The target, a DUF1330 domain-containing protein from Pseudomonadota, had the sequence: MSDKVYVIANFEISNSEEFRNYEKGFFGILKKHGGEFITFDDTPEKIEGEELKGRVAMWTFNSKNEFDSWYNDEEYQKLSKDHRHPNSVMHNLSVIKSLG

The starting design, an antibody Fv, had the sequence: VH: EVQLEESGPELVRPGTSVKISCKASGYTFTSDAAGWVKQRPGHGFEWIGDIYLDDGLTTNNEKFRGKAILTADTSSSTAYMQLSSLTSEDSAVYFCARYDYLEYDNEYWGQGTSVTVSS VL: DIVLTQAAFSNPVTLGASASISCRSSKSLLLGEDFDLLYWYLQKPGQSPQLLIYQASERDSGAPDRFSGSGSGTDFTLRISRVEAEDVGVYYCAQDSFTPRTFGGGTKLEIK

Predicted structure:
């Protein structure tokens, strides 16, 4: 997929039970925009460099346009404001180009 | 009480098209979606795609690219699926299911629409 | 595409006994801590499917409390306590963790 993008997130979860309310809605909205979840790891192993803090998660979209459609979705923004922002600390949320 | 009504059975000729409807009443999902599945004896269930009634987005199974087109009329809470270029492989029962795409419970299924393609 | 494998028939059970139905996924369905988008449906003869279990273990409010689901990742189980005659039908697992959504082949419940 020449237009495919990857999303990488590193964040700490401070209230697991409330964060599950974010997770419950996240996958529905992700699928609505053609996104696909790849993986998560709560204990990534540091090999070199600065230590990642908390969960690392990865997912994809078929293009940057679909990422933008997802991120700007009003239901996603409401879900994020209500359940992600108060219950986690986002250290990095980045979009990465595919090599094709 | 939530009620889903699919359009009635269809007997059609090969090479034609058919449009199936799925009308909902008695519920008020703000994040309303309709999914379509095909059931044939010996093939189980095959997912065709979903349509999101709030903004008209669709997610589609690539196996049905060019075969099925999903649309909706939000004012009447009705989802539609048009099947084109019909062959005997399209003879099946087609179900719609309505759900809140932010939740996973309270999924409602229509009664099914039988499509028979015969020459 | 994710393949969900079910045996075509359950072990026969007497009325009032427990039954278990298995579903195995070709790929882990886990999307978070204990978050697998795996569903169980019952299709009674001549009827549309009825949702019983969502998210692997959550009972739908419309399902009798004798149904329960368990498992995560690749192996999932539907349990039916105190089987009743009305429970006869075909039980399907389905996954929505990955696109396209896929269904198991179905397991027919047999009462002896």
């Amino acid at each position: 997929m020449s237009d495919k993008v990857y999303v990488i997130a590193n964040f700490e979860i401070s209230n697991s039970e409330e964060f599950r309310n974010y997770e419950k809605g996240f996958f529905g909205i992700l699928k609505k925009h053609g996104g696909e979840f790849i993986t998560f790891d709560d204990t990534p192993e540091k090999i070199e460099g600065e230590e990642l803090k908390g969960r690392v998660a990865m997912w994809t979209f078929n293009s940057k346009n679909e990422f933008d459609s997802w991120y700007n979705d009003e239901e996603y923004q409401k879900l994020s404001k209500d359940h992600r922002h108060p219950n986690s600390v986002m250290h990095n949320l980045s979009v990465i180009k595919s090599l094709g | 009480e939530v009620q889903l009504e699919e359009s009635g059975p269809e007997l059609v000729r090969p090479g034609t098209s058919v449009k199936i409807s799925c009308k909902a009443s008695g519920y008020t999902f703000t994040s309303d979606a309709a999914g379509w599945v095909k059931q044939r004896p010996g093939h189980g269930f095959e997912w065709i795609g979903d349509i999101y009634l709030d903004d008209g987005l669709t997610t589609n199974n690539e196996k049905f690219r060019g075969k099925a087109i999903l649309t909706a009329d939000t004012s009447s809470s009705t989802a539609y699926m048009q099947l084109s270029s019909l062959t005997s492989e399209d003879s099946a029962v087609y179900f719609c299911a309505r759900y809140d795409y932010l939740e996973y419970d309270n999924e409602y299924w229509g009664q099914g629409t039988s499509v028979t393609v015969s020459s | 595409d994710i393949v969900l494998t079910q045996a075509a028939f359950s072990n026969p059970v007497t009325l009032g006994a427990s039954a278990s139905i298995s579903c195995r996924s070709s790929k882990s369905l886990l999307l978070g801590e204990d978050f697998d988008l795996l569903y169980w449906y019952l299709q009674k003869p001549g009827q549309s499917p009825q949702l019983l279990i969502y998210q692997a273990s959550e009972r739908d409010s419309g399902a009798p409390d004798r149904f329960s689901g368990s498992g995560s990742g690749t192996d999932f189980t539907l349990r039916i306590s105190r089987v009743e005659a009305e429970d006869v039908g075909v039980y399907y697992c389905a996954q929505d963790s990955f696109t396209p959504r896929t269904f198991g082949g179905g397991t027919k419940l047999e009462i002896k």

The site centred on a helical stretch of the target carrying R20, K24, F27, I29, K31 and K32, beside a strand bearing F37 and F40. The heavy chain gathered around target K32, while the light chain met K31 and the aromatic residues. Numbering is sequential along each chain and follows no antibody scheme. All structures and binding effects were computed and would need confirmation by experiment. Each mutant was built on the best design so far, termed the template.

Modelling suggested that, upon light-chain L31→V/F98→E, the binder lost affinity. Valine still lay against target F27 and F37, whereas glutamate lost the phenylalanine's marginal contacts with K31 and F37 and remained near E36. Placing one acid near another may have been unfavourable, although the two changes were not separated. Neither was kept.

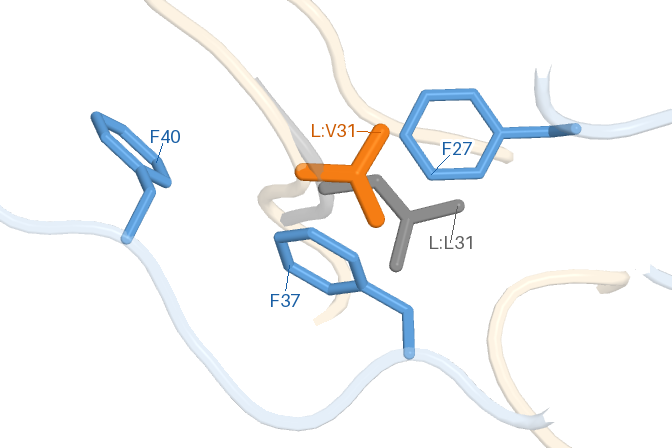
Light-chain L31→V beside target F27, F37 and F40, with the old side chain gray, the new one orange and target residues blue. Here and below, any dashes link polar atoms that lie close in one sampled model; some don't hold up in repeat predictions, and the text doesn't count them.

The heavy-chain T59→Y/light-chain L30→I mutant was predicted to bind much as the template did. Tyrosine shifted the contact from target K32 to K31 and G34, and isoleucine rested on F40, which leucine had only grazed. This rearranged packing brought no evident benefit, and the template stood.

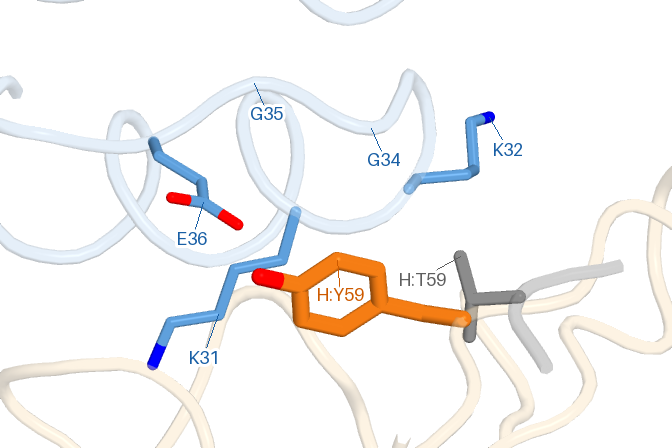
Heavy-chain T59→Y beside target K31, K32 and G34.

Swapped into the template, heavy-chain Y52→D/light-chain D96→A severely impaired predicted binding. The new aspartate formed a salt bridge with target K32 but lay near acidic E75, and heavy-chain D54 lost its own bridge to that lysine. Alanine kept the backbone hydrogen bond to target K31 but gave up the packing and salt bridge. Charge repulsion, loss of the ring or a weaker hold on K31 could each have contributed, and the pair was discarded.

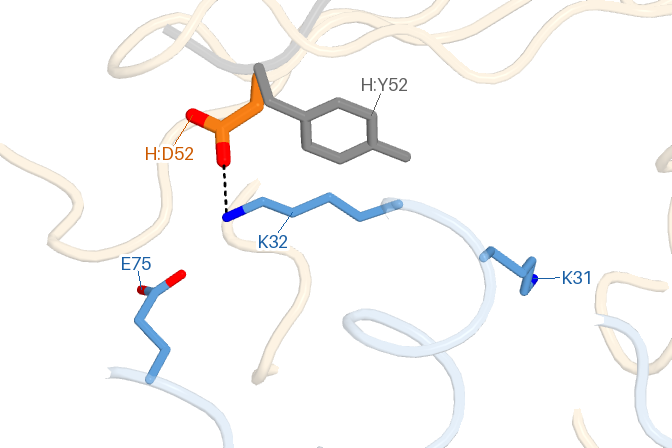
Heavy-chain Y52→D beside target K31, K32 and E75.

Heavy-chain D55→E/light-chain E33→P, applied to the starting design, yielded a tighter binder in the model. The longer heavy-chain acid preserved the salt bridge to target K32 and stayed near D73. Proline retained the backbone hydrogen bond to target R20 and added packing against F40 and R55, plausibly because its ring offered a compact nonpolar surface on a stiffer loop. This mutant became the template.

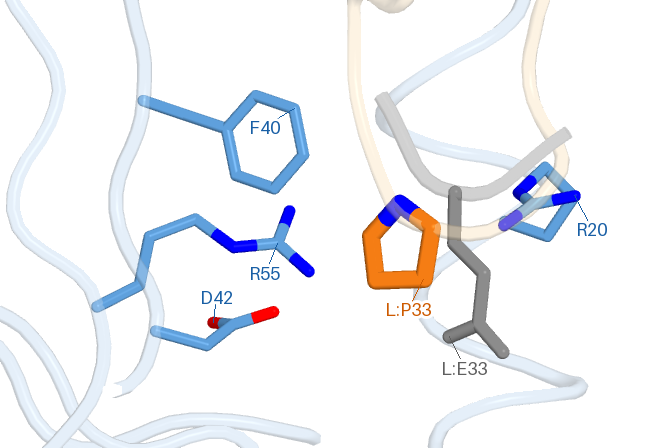
Light-chain E33→P beside target R20, F40 and R55.

Against that template, light-chain G32→A/T99→S was computed to bind better. Alanine made only glancing contacts, adding target R20 and R55 to E23 and F40, while serine lost threonine's hydrogen bonds to E36. Light-chain D96 also lost its salt bridge to target K31. The contacts thus did not explain the gain, though replacing glycine may have steadied the loop. Both changes were carried forward.

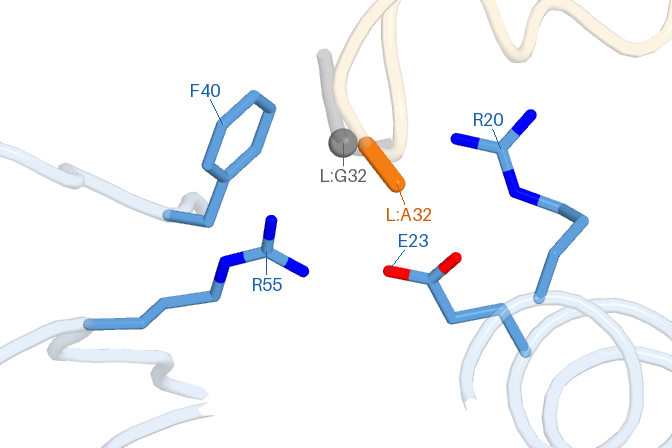
Light-chain G32→A beside target R20, E23, F40 and R55.

The expectation for heavy-chain D54→K/light-chain L30→V was that binding would stay about the same. Lysine made no lasting contact, removing both a salt bridge to target K32 and a like-charge approach to E75, effects that may have cancelled. Valine covered target F40 as leucine had. The template was retained.

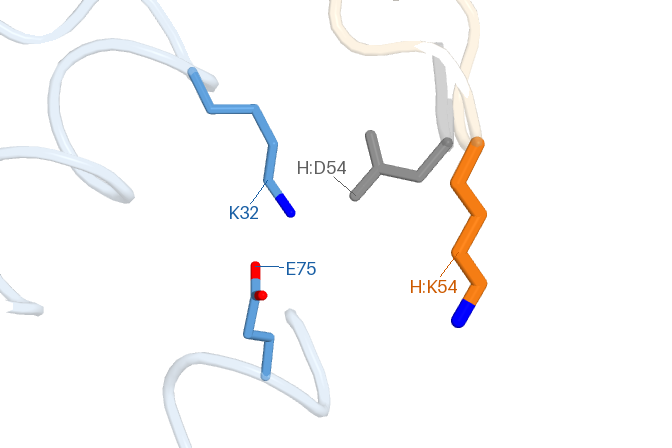
Heavy-chain D54→K with target K32 and E75.

Modelling indicated that, upon heavy-chain L102→Y/light-chain A32→P, affinity fell sharply. Tyrosine kept the contacts with target G25 and I29 and reached L79. The new proline settled on target F27, F37 and F40, but light-chain L30 and P33 both left F40, and P33 lost its hydrogen bond to target R20. Consecutive prolines may have distorted the loop, or tyrosine may have been too bulky. Both were rejected.

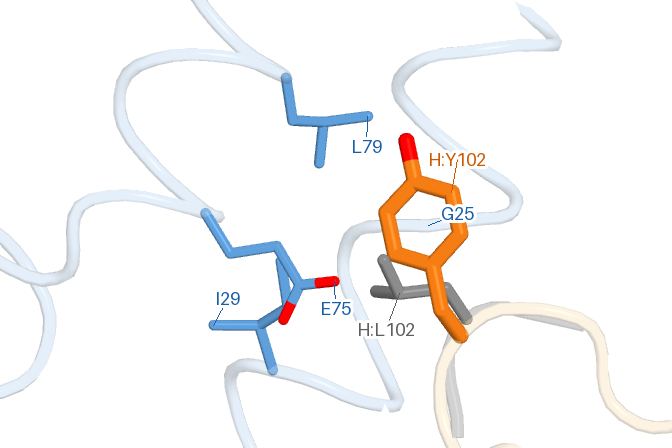
Heavy-chain L102→Y beside target G25, I29 and L79.

The heavy-chain S31→G/T59→I mutant was expected to bind about as avidly as the template. Glycine gave up a hydrogen bond to target E75, while isoleucine pressed against K31, which threonine had only brushed. That lysine gained salt bridges to heavy-chain D50 and light-chain D96 but lost its backbone hydrogen bond with the latter. The exchange appeared even and was not adopted.

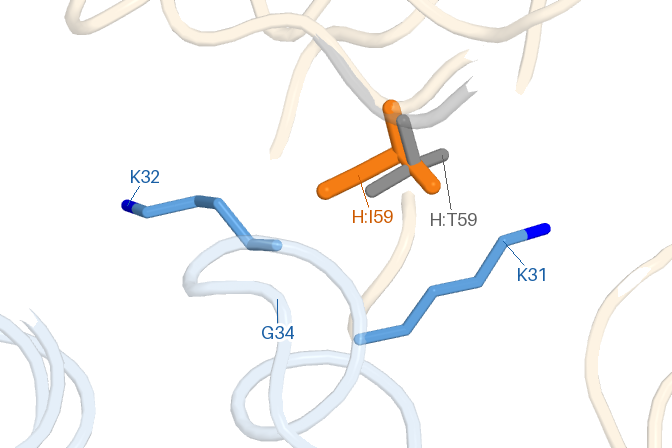
Heavy-chain T59→I beside target K31, K32 and G34.

Introduced into the template, heavy-chain D54→L/L102→V did not appreciably alter predicted binding. Leucine made no stable contact, again suggesting that this salt bridge to target K32 was dispensable. Valine held target I29 but not G25, and heavy-chain Y104 withdrew from target K24. A smaller aliphatic residue seemed sufficient at heavy-chain 102, but the template stayed.

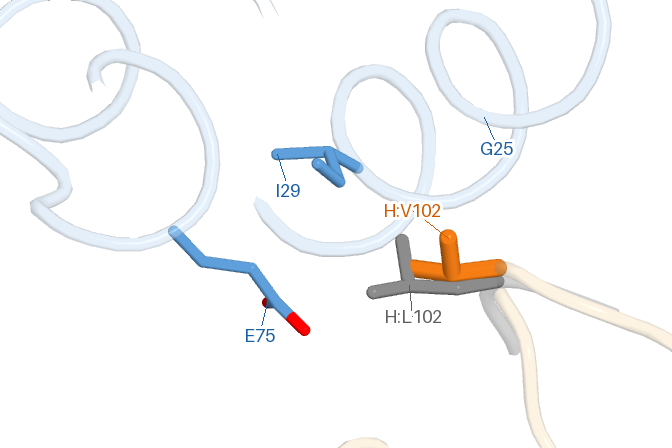
Heavy-chain L102→V beside target G25, I29 and E75.

Heavy-chain E55→D/light-chain S57→T yielded a binder modelled as equivalent to the template, which it did not replace. The restored aspartate still paired with target K32, and light-chain 57 made no consistent contact in either form. Since this reversal cost little, the earlier gain from heavy-chain D55→E/light-chain E33→P probably came mainly from the proline.

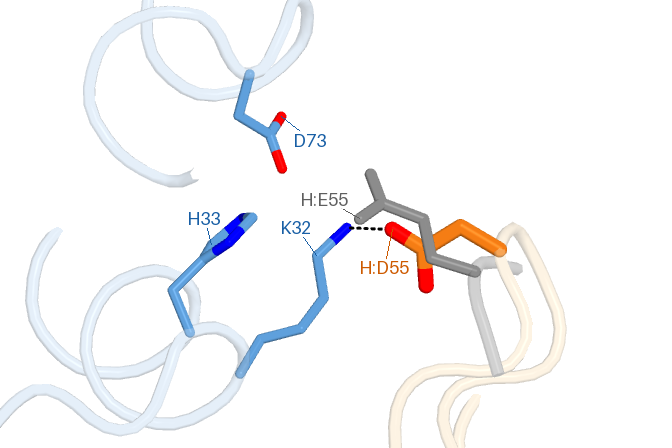
Heavy-chain E55→D beside target K32, H33 and D73.

Relative to the template, light-chain L31→Y/P33→Q was computed to bind far worse. Glutamine kept the backbone hydrogen bond to target R20 but lost proline's packing on F40 and R55. Tyrosine added contact with target F26 and a hydrogen bond to the F27 backbone, while light-chain F35 lost its contact with that phenylalanine. Lost packing and crowding by the larger ring were both plausible causes, and neither change was kept.

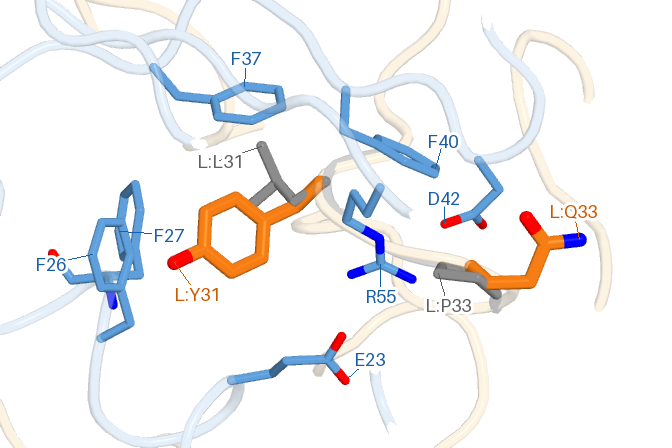
Light-chain L31→Y/P33→Q beside target F26, F27, F37, F40 and R55.

The prediction for light-chain D36→H/R101→M was that binding would be essentially unchanged. Neither position engaged the target steadily before or after, which may explain why removing two charges mattered so little. Heavy-chain Y104 lost its packing on target K24 without apparent cost. The template was left as it was.

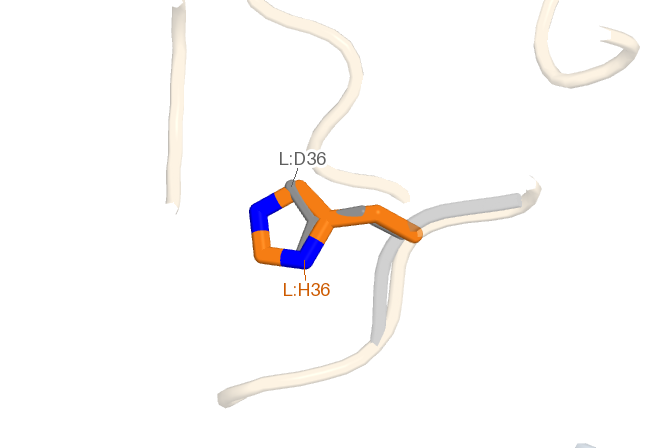
Light-chain D36→H, with no target residue near enough to be drawn.

Modelling suggested that heavy-chain Y101→W/light-chain L31→Y lowered affinity. Tryptophan lay against target I29, K32 and E75 but lacked the hydrogen bonds that the original tyrosine made to the last two. The light-chain tyrosine again reached target F26 as well as F27 and F37. Its presence in two poorer mutants hinted at a size limit, though it was never tested alone. The pair was dropped.

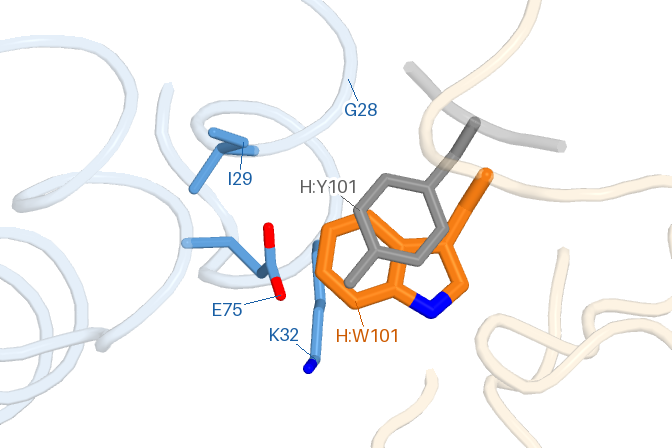
Heavy-chain Y101→W beside target I29, K32 and E75.

The heavy-chain Y101→V/light-chain L31→V mutant was predicted to bind just about as the template did. The heavy-chain valine traded target K32 and E75 for G28 and I29, and heavy-chain Y104 gained a hydrogen bond to the target G25 backbone, perhaps in compensation. The light-chain valine preserved contact with target F27 and F37, which made F98→E the likelier, though unproven, liability in the first mutant. The template remained in place.

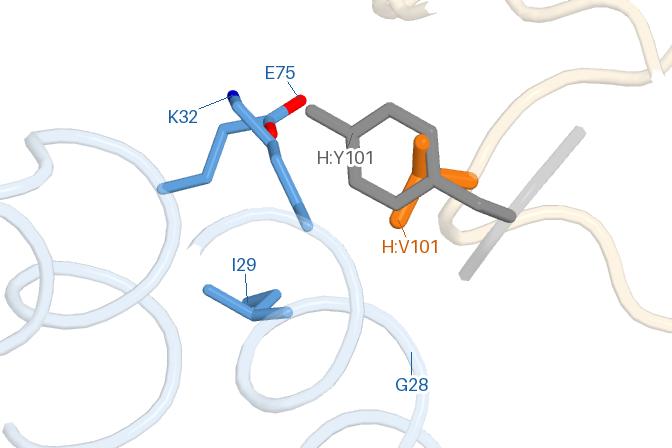
Heavy-chain Y101→V beside target G28, I29, K32 and E75.

Placed in the template, heavy-chain L57→I/light-chain S99→N had little effect on computed binding. Isoleucine stayed on target K32 but lost H33, and asparagine, like serine, only skimmed E36. Heavy-chain D54 lost its salt bridge, once more without evident penalty. These conservative changes were not taken forward.

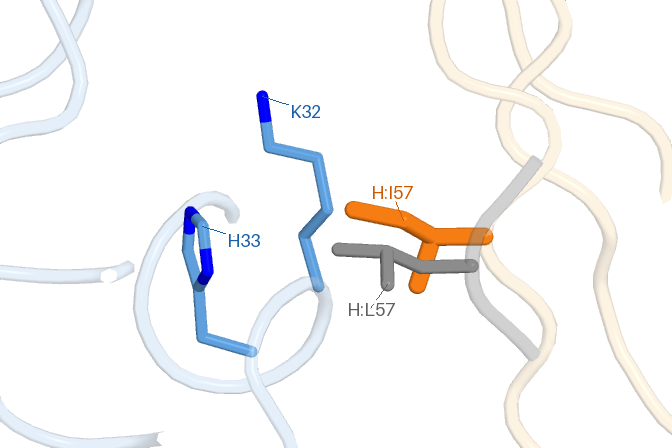
Heavy-chain L57→I beside target K32 and H33.

Heavy-chain S31→G/light-chain D96→S, applied to the template, gave a binder of similar predicted affinity. Heavy-chain 31 and Y101 both lost their hydrogen bonds to target E75. The new serine kept the backbone hydrogen bond to target K31 without aspartate's packing. An acid thus seemed unnecessary here, pointing to heavy-chain Y52→D in the earlier large loss, although that earlier template had a light-chain D96 salt bridge that this one lacked. Neither change was adopted.

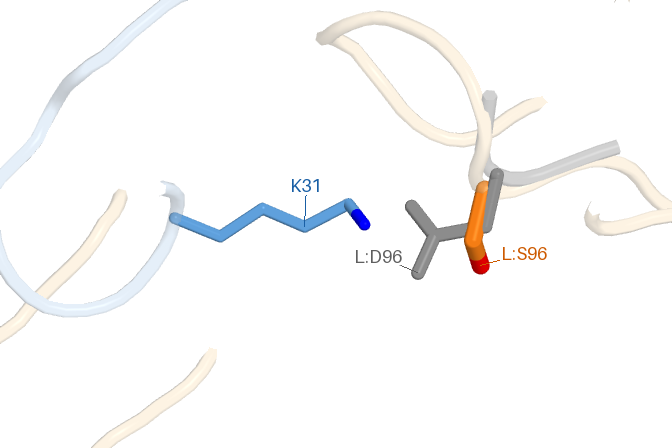
Light-chain D96→S beside target K31.

The best design carried heavy-chain D55→E and light-chain G32→A/E33→P/T99→S. It had a confidently modelled interface and was predicted to bind far better than the starting design.

Its sequence was: VH: EVQLEESGPELVRPGTSVKISCKASGYTFTSDAAGWVKQRPGHGFEWIGDIYLDEGLTTNNEKFRGKAILTADTSSSTAYMQLSSLTSEDSAVYFCARYDYLEYDNEYWGQGTSVTVSS VL: DIVLTQAAFSNPVTLGASASISCRSSKSLLLAPDFDLLYWYLQKPGQSPQLLIYQASERDSGAPDRFSGSGSGTDFTLRISRVEAEDVGVYYCAQDSFSPRTFGGGTKLEIK

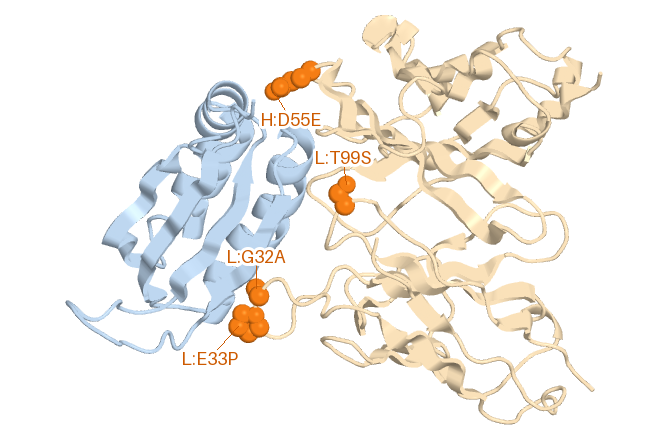
The final complex, with the target pale blue, the binder pale orange and side chains that differ from the start as orange spheres.

Overall, the predictions favoured compact nonpolar residues against target F27, F37 and F40. The best-supported choice was proline at light-chain 33, accompanied by aliphatic residues at 30 and 31. Light-chain A32 and S99 were favoured as a pair, with the credit unresolved. Around target K32, the models favoured keeping heavy-chain Y52, and accepted either acid at heavy-chain 55 and leucine or isoleucine at 57. Leucine or valine at heavy-chain 102 suited target I29. The salt bridge from heavy-chain D54 and the hydrogen bonds to target E75 appeared expendable. The changes to avoid, each seen only with a partner, were aspartate at heavy-chain 52, larger aromatics at heavy-chain 101 and 102, and, in the light chain, tyrosine at 31, a second proline at 32, glutamine at 33 and glutamate at 98.